Mutating a nanobody against a HicB family antitoxin

The target is a bacterial HicB family antitoxin from a type II toxin-antitoxin system.

Target sequence: MKYEKFLVVIEKGPKNFCAYSPDLPGVFTTGKTREETERNMLEALQLHVDGMKADGDKIPRPESSALTMMVEVPTKTEAKKRLEKDKVKPNSWPKLSSRALTSR

Starting nanobody, numbered sequentially along the chain: QVQLQESGGGLVQAGGSLRLSCAASGIAFIGSDVAWYRQTPGKQRERIAIIHRNGRISYVDSVKGRFTISRDDAKNTMYLQMNSLIPEDTAVYYCNLFGLYDEWWQLFWGRGTQVTVSS

Here is the predicted structure of the unmutated complex.
Amino acid sequence: MKYEKFLVVIEKGPKNFCAYSPDLPGVFTTGKTREETERNMLEALQLHVDGMKADGDKIPRPESSALTMMVEVPTKTEAKKRLEKDKVKPNSWPKLSSRALTSR
Amino acid sequence: QVQLQESGGGLVQAGGSLRLSCAASGIAFIGSDVAWYRQTPGKQRERIAIIHRNGRISYVDSVKGRFTISRDDAKNTMYLQMNSLIPEDTAVYYCNLFGLYDEWWQLFWGRGTQVTVSS
């Protein structure tokens, strides 16, 4: 039995939750609780994959990942101080010209 | 009340192009997921293109490189540019919106517009 992992994003709204997958665009569900939404999303994903297989479509390869990061939220004054401190780029960071030139 | 209205469908020769439009009232496209679906008689609706609320765009393989989805948030209108059309593209095309309305995540559909591609 083969399994595929799909990233699922759950978002809370004011009165309910929704879920979707970056790996399988077009599958949406909702629920009143996070747990209900998770169950509904699994069912929706399974139905969608079953339909794709019945139609002879290829199942998209899951390529998404997620993480959370802590980012400091400075005051306006702190942010300005940091930007002045960072005006000179480190020699080991020549990215601006390379990145701009390669994004055509 | 939310309304989605498609336009721009019609009859076109194979190899030709059409541009579909979907205008929304009662809800903004900004902050919502918006998509185009199509349906042929006797088959399930197929999502063919989507713009996620974060701006990410995705297409099904059968339309990649031929169709382009876009939106104009100032006009609250979504578009589907369809190039290199083939008879297999013949379908009713639906506008779809998924978003917050009255504090609920909800799904809305347009009435559809017919596209017919002749050989």
């Amino acid at each position: 039995m083969k399994y595929e992992k799909f990233l699922v994003v759950i978002e809370k709204g004011p009165k309910n939750f929704c879920a979707y997958s970056p790996d399988l665009p077009g599958v949406f569900t909702t629920g009143k609780t996070r747990e209900e939404t998770e169950r509904n999303m699994l069912e929706a994903l399974q139905l969608h994959v079953d339909g794709m297989k019945a139609d002879g479509d290829k199942i998209p390869r899951p390529e998404s990942s997620a993480l959370t990061m802590m980012v400091e939220v400075p005051t306006k004054t702190e942010a300005k101080k940091r930007l002045e401190k960072d005006k000179v780029k480190p020699n080991s960071w020549p990215k601006l010209s390379s990145r701009a030139l390669t994004s055509r | 009340q939310v309304q989605l209205q498609e336009s721009g469908g019609g009859l076109v020769q194979a190899g030709g192009s059409l541009r579909l439009s979907c205008a929304a009232s009662g809800i903004a496209f900004i902050g919502s997921d918006v998509a185009w679906y199509r349906q042929t008689p006797g088959k399930q609706r197929e999502r063919i293109a989507i713009i996620h609320r974060n701006g990410r765009i995705s297409y099904v393989d059968s339309v990649k490189g031929r169709f382009t989805i876009s939106r104009d948030d100032a006009k609250n209108t979504m578009y589907l540019q369809m190039n290199s059309l083939i008879p297999e593209d013949t379908a009713v095309y639906y506008c779809n919106l998924f978003g917050l309305y009255d504090e609920w995540w909800q799904l809305f559909w347009g009435r559809g517009t017919q596209v017919t591609v002749s050989s």

Every statement about binding here comes from scoring the interface of a predicted structure, so neither structures nor outcomes are measured.

The first mutant is L100Y, in the nanobody's CDR3, where leucine rests against the target's loop residue P14. It is predicted to bind far more weakly than the starting design, which remains the current lead. The mutant cannot be placed reliably on the target, so its contacts offer no explanation, though tyrosine may be too bulky here.

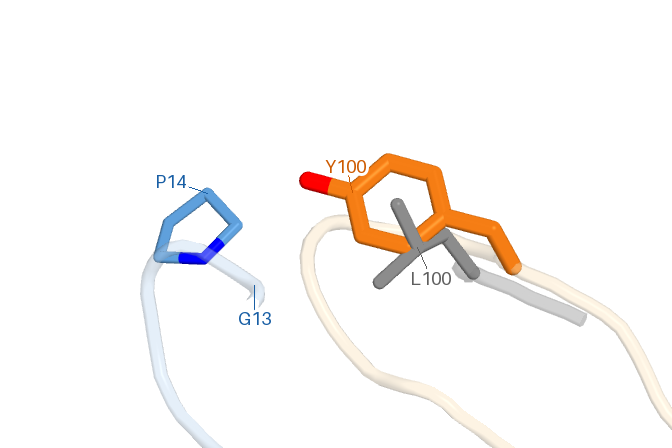
L100Y beside target G13 and P14, with the old side chain in gray, the new one in orange and target residues in blue. The close-ups each come from a single predicted structure, whose polar contacts are dashed; some don't hold up in repeat predictions, and the text doesn't count them.

D33W replaces a CDR1 aspartate that lies against target F28. This mutant is predicted to bind more tightly and becomes the current lead. The tryptophan meets both F28 and Y20 of the target, although nanobody R47 stops leaning on target G26. A broad ring probably suits this aromatic surface better than a carboxylate, which is costly to shield from water.

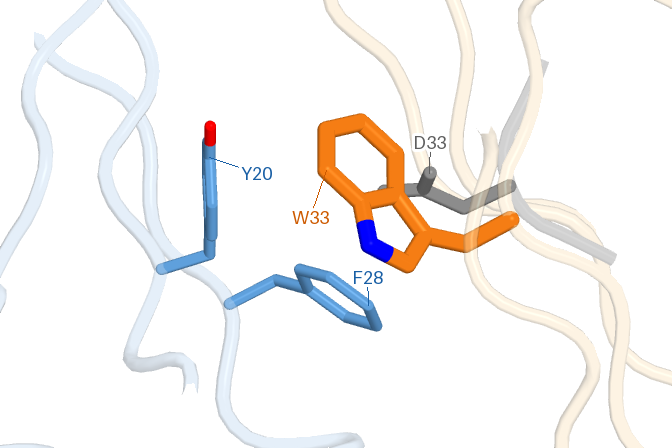
D33W with target Y20 and F28.

In CDR3, F98L changes a phenylalanine that spans target C18, F28 and T30. Predicted binding is weaker, so F98 stays. Leucine keeps C18 and F28 but loses T30, and contacts gained elsewhere, including nanobody L107 against target F28, do not compensate. The smaller side chain seems to cover this patch less completely.

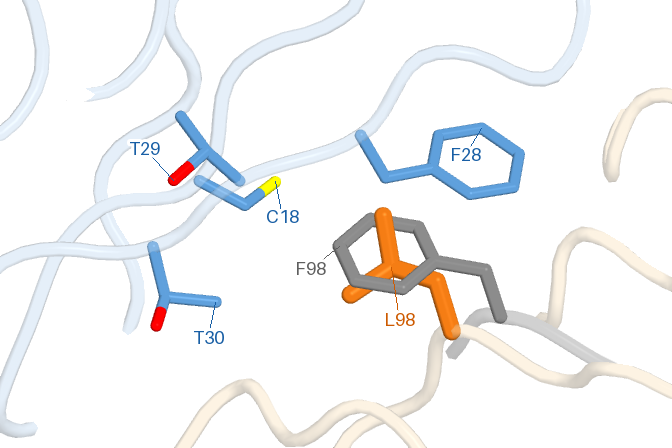
F98L with target C18, F28, T29 and T30.

E103G removes a CDR3 glutamate that touches target P14 and K15, holding K15 by a salt bridge and a backbone-to-backbone hydrogen bond. The prediction is tighter binding, and the mutation joins the current lead. Glycine keeps only the backbone bond, while nanobody R47 and I50 gain contacts with target G26. The salt bridge appears dispensable, and glycine's conformational freedom may let the nanobody settle more favorably.

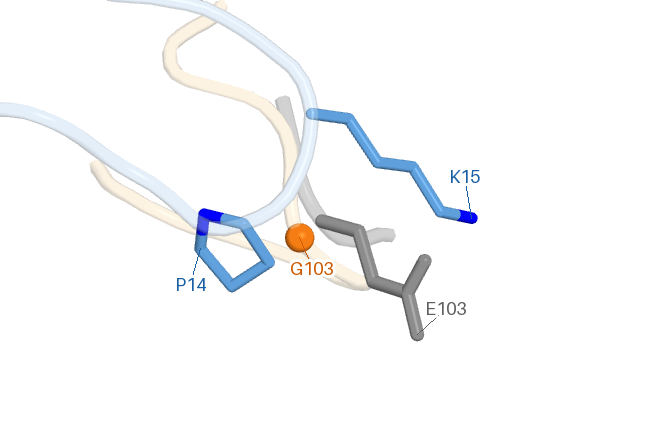
E103G with target P14 and K15.

Next door, D102Y replaces an aspartate that makes its own salt bridge and backbone hydrogen bond to target K15. Predicted binding is about the same, and the current lead stands. Tyrosine only grazes K15, and in CDR2, I50 shifts from target G26 to F28 while H52 loses target Y20 and S21. This salt bridge, too, seems to add little.

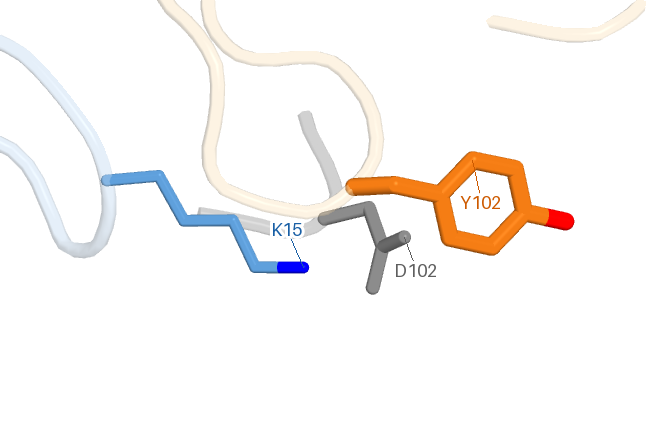
D102Y with target K15.

W104A trims a CDR3 tryptophan lying along target K15 and N16. The mutant is predicted to bind more weakly and is set aside. Alanine reaches only K15, and nanobody N54 loses a hydrogen bond to the backbone of target P22. The large ring probably covers the target loop in a way that a methyl group cannot.

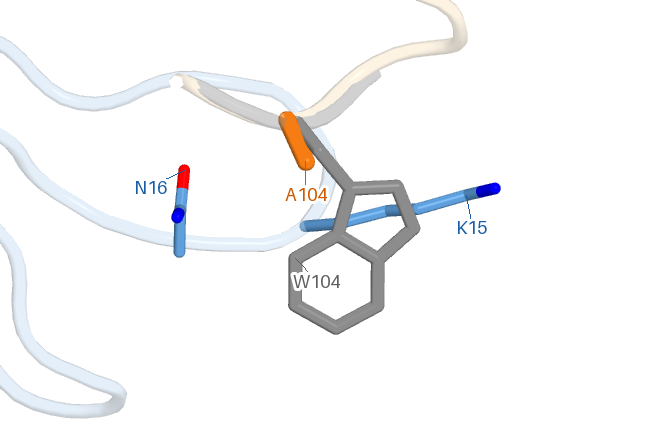
W104A with target K15 and N16.

W105Q alters the neighboring tryptophan, which covers target N16, F17 and C18 and makes a backbone hydrogen bond to N16. Far weaker binding is predicted, so W105 is retained. Glutamine preserves the hydrogen bond but fits against C18 alone, and nanobody I50 and H52 lose contact with target G26 and Y20, respectively. The aromatic surface appears to matter greatly here.

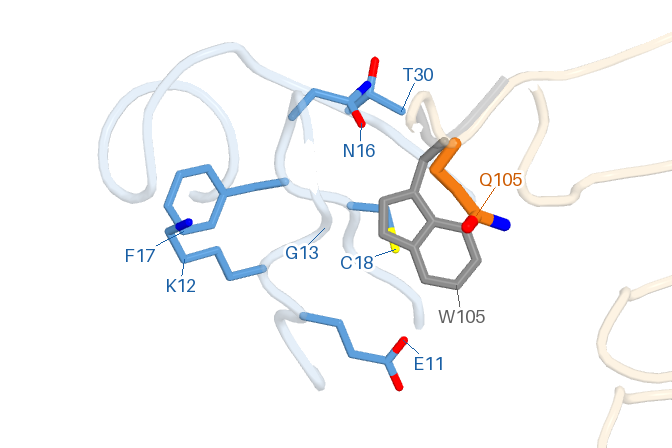
W105Q among target residues including G13, N16, F17 and C18.

I50D/H52R changes two CDR2 residues. I50 sits against target P25 and G26, while H52 touches target Y20, P22 and P25 and hydrogen-bonds to the backbone of S21. The double mutant is predicted to bind more tightly and becomes the current lead. R52 hydrogen-bonds to the backbone of P22 and lies along P25, D50 only brushes P25, and nanobody R47 moves from target G26 to P25. Arginine's reach may suit this loop's backbone, but neither mutation can be credited separately.

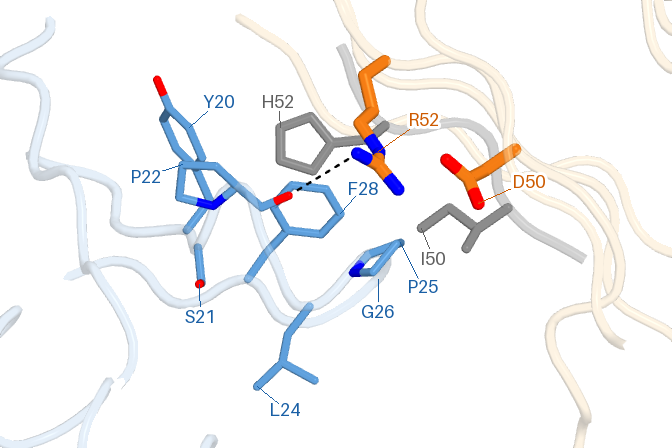
I50D/H52R with target residues including Y20, S21, P22, P25 and G26.

L100M returns to the CDR3 leucine on target P14. Predicted binding is essentially unchanged, and leucine stays. Methionine makes the same contact. Taken with L100Y, this suggests that the site accepts a flexible, medium-sized hydrophobic chain more readily than a large, rigid ring.

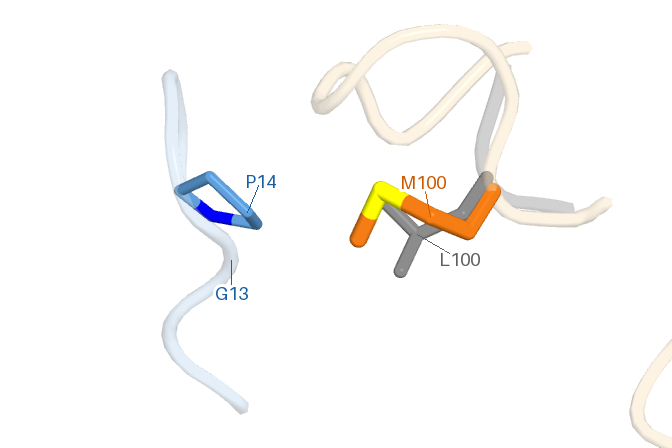
L100M with target G13 and P14.

F29L changes a CDR1 residue that has no lasting contact with the target. The mutant is predicted to bind about as tightly as the current lead and is not adopted. Leucine also stays out of the interface, which probably explains the result, although nanobody R52 loses its contact with target P25.

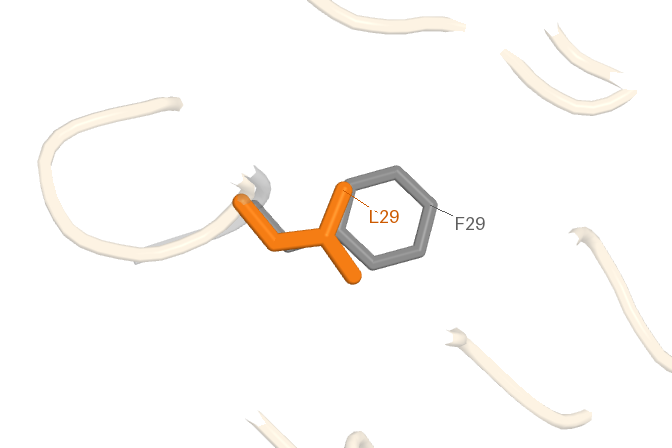
F29L, with no target residue near enough to draw.

L107M replaces a CDR3 leucine at the very edge of target F28. Binding is predicted to stay much the same, so L107 remains. Methionine rests more fully against F28, but the cost of ordering its flexible chain may offset the added contact.

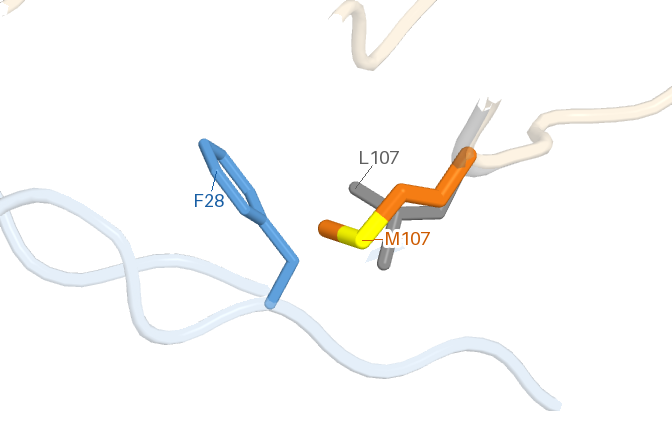
L107M with target F28.

D102G strips the side chain from the CDR3 aspartate paired with target K15. There is no clear change in predicted binding, and the current lead holds. Glycine keeps the backbone hydrogen bond without the salt bridge, again suggesting that the charge pair contributes little.

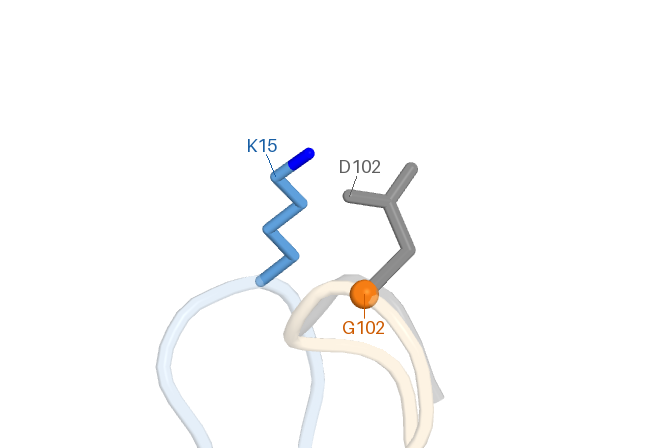
D102G with target K15.

F98G removes the CDR3 ring that covers target C18, F28 and T30. This mutant is predicted to bind far more weakly and is dropped. Glycine scarcely reaches F28, and nanobody R53 loses a hydrogen bond to target Y20. New contacts from nanobody S58 and L107 do not make up the loss. The decline from phenylalanine through leucine to glycine suggests that this space needs filling.

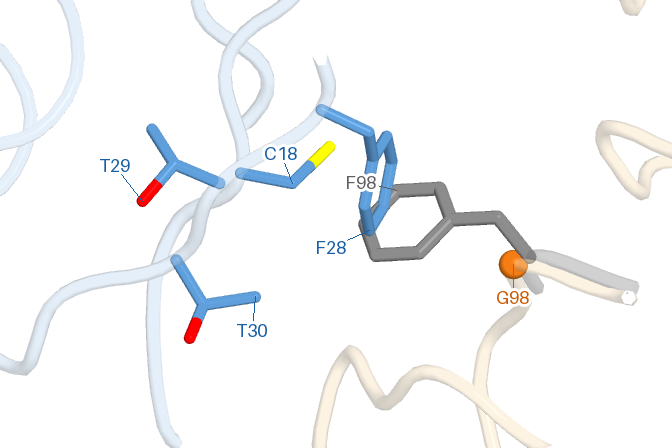
F98G with target C18, F28, T29 and T30.

S58R/L100M changes a CDR2 serine that skims target P25, along with the CDR3 leucine on target P14. Predicted binding is about level with the current lead, and neither mutation is kept. R58 hydrogen-bonds to the backbone of target P22 and rests on P25, while M100 keeps P14. Nanobody R52 loses P25, so one arginine may simply take over from the other.

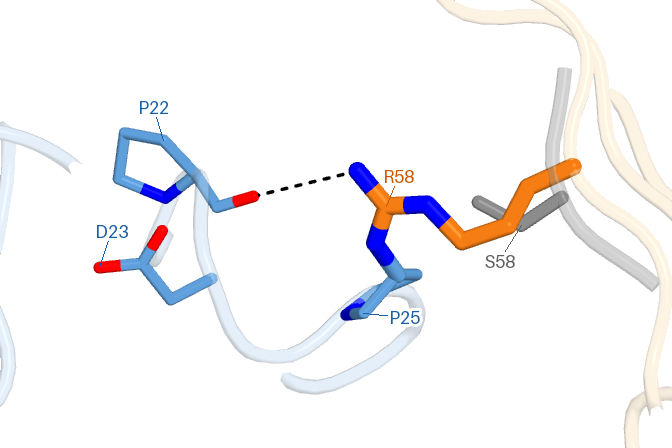
S58R with target P22, D23 and P25.

F29L/L100M combines mutations at the CDR1 phenylalanine outside the interface and the leucine on target P14. The pair leaves predicted binding about where it is and is not carried forward. L29 stays clear of the target and M100 touches P14, just as in the single mutants.

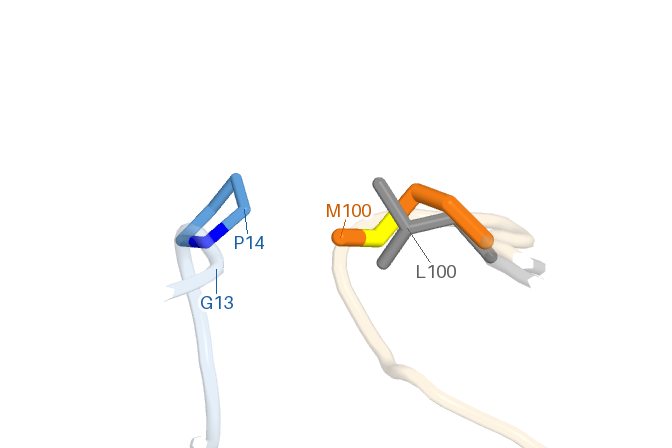
L100M in the double mutant, with target G13 and P14.

D50S/R53Q alters CDR2, where D50 lightly touches target P25 and R53 makes a salt bridge with target E11 and a hydrogen bond to target Y20. The mutant is predicted to bind far more weakly, and the current lead is retained. Serine still brushes P25, but glutamine only grazes E11 and Y20. Losing the arginine's polar bonds is the likelier cause, although the two mutations are not tested apart.

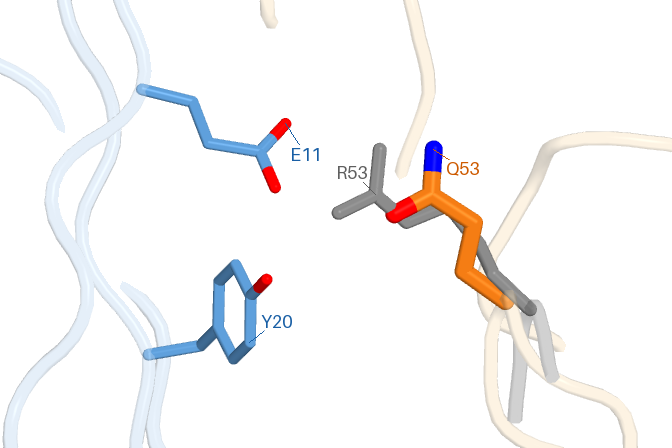
R53Q with target E11 and Y20.

D102M revisits the CDR3 aspartate that holds target K15 by a salt bridge and a backbone hydrogen bond. Predicted binding hardly moves, and the current lead keeps its aspartate. Methionine makes neither bond and only just reaches K15. As with tyrosine and glycine, the interface seems largely indifferent to this side chain.

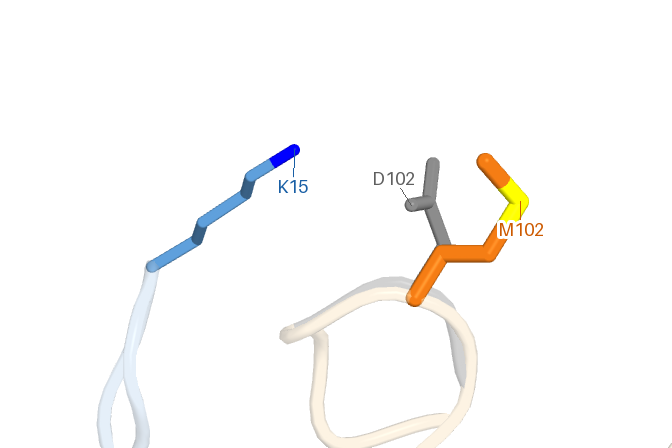
D102M with target K15.

D50F puts a ring in place of the CDR2 aspartate that skims target P25. Weaker binding is predicted, so D50 stays. Phenylalanine lies against target P25, G26 and F28, and these added contacts do not explain the loss. Its bulk may crowd neighboring side chains.

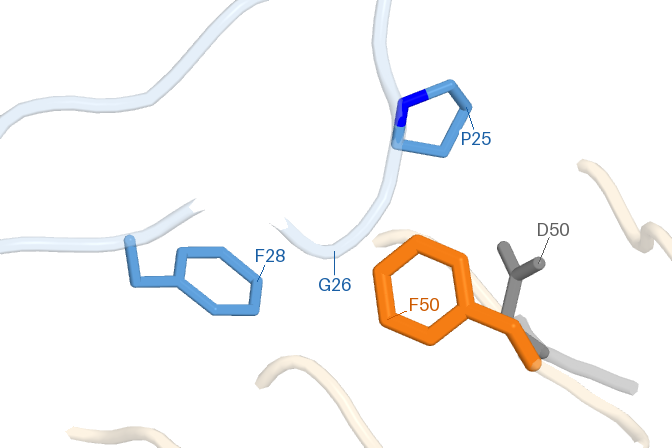
D50F with target P25, G26 and F28.

The best design overall carries D33W/I50D/H52R/E103G. It is predicted to bind far more tightly than the starting nanobody, and its interface is modelled with confidence.

Final sequence: QVQLQESGGGLVQAGGSLRLSCAASGIAFIGSWVAWYRQTPGKQRERIADIRRNGRISYVDSVKGRFTISRDDAKNTMYLQMNSLIPEDTAVYYCNLFGLYDGWWQLFWGRGTQVTVSS

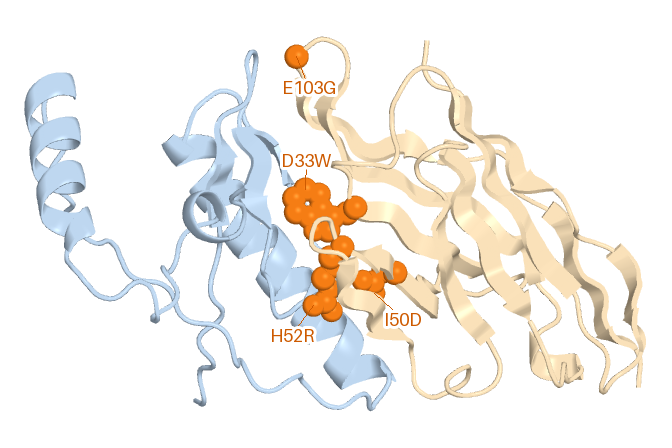
The final complex, with the target in pale blue, the nanobody in pale orange and the side chains that differ from the start as orange spheres.

Against this target, the predictions favor a set of large aromatic side chains on the nanobody: W33 on target Y20 and F28, F98 on target C18, F28 and T30, W104 along target K15 and N16, and W105 over target N16, F17 and C18. In CDR2, they favor keeping R53 opposite target E11 and Y20, and pairing D50 with R52 beside the target's P22 to P25 loop, although the evidence for both arginines comes from double mutants. In CDR3, they favor leucine or methionine at position 100 against target P14, and glycine over glutamate at 103, where the backbone alone bonds to target K15. Nanobody positions 29, 102 and 107 tolerate the replacements tried.

The predictions argue against shrinking the nanobody's aromatic residues at 98, 104 and 105, and against placing a bulky ring at 50 or 100. They also give little reason to protect the salt bridges to target K15, since either can be removed without weakening predicted binding.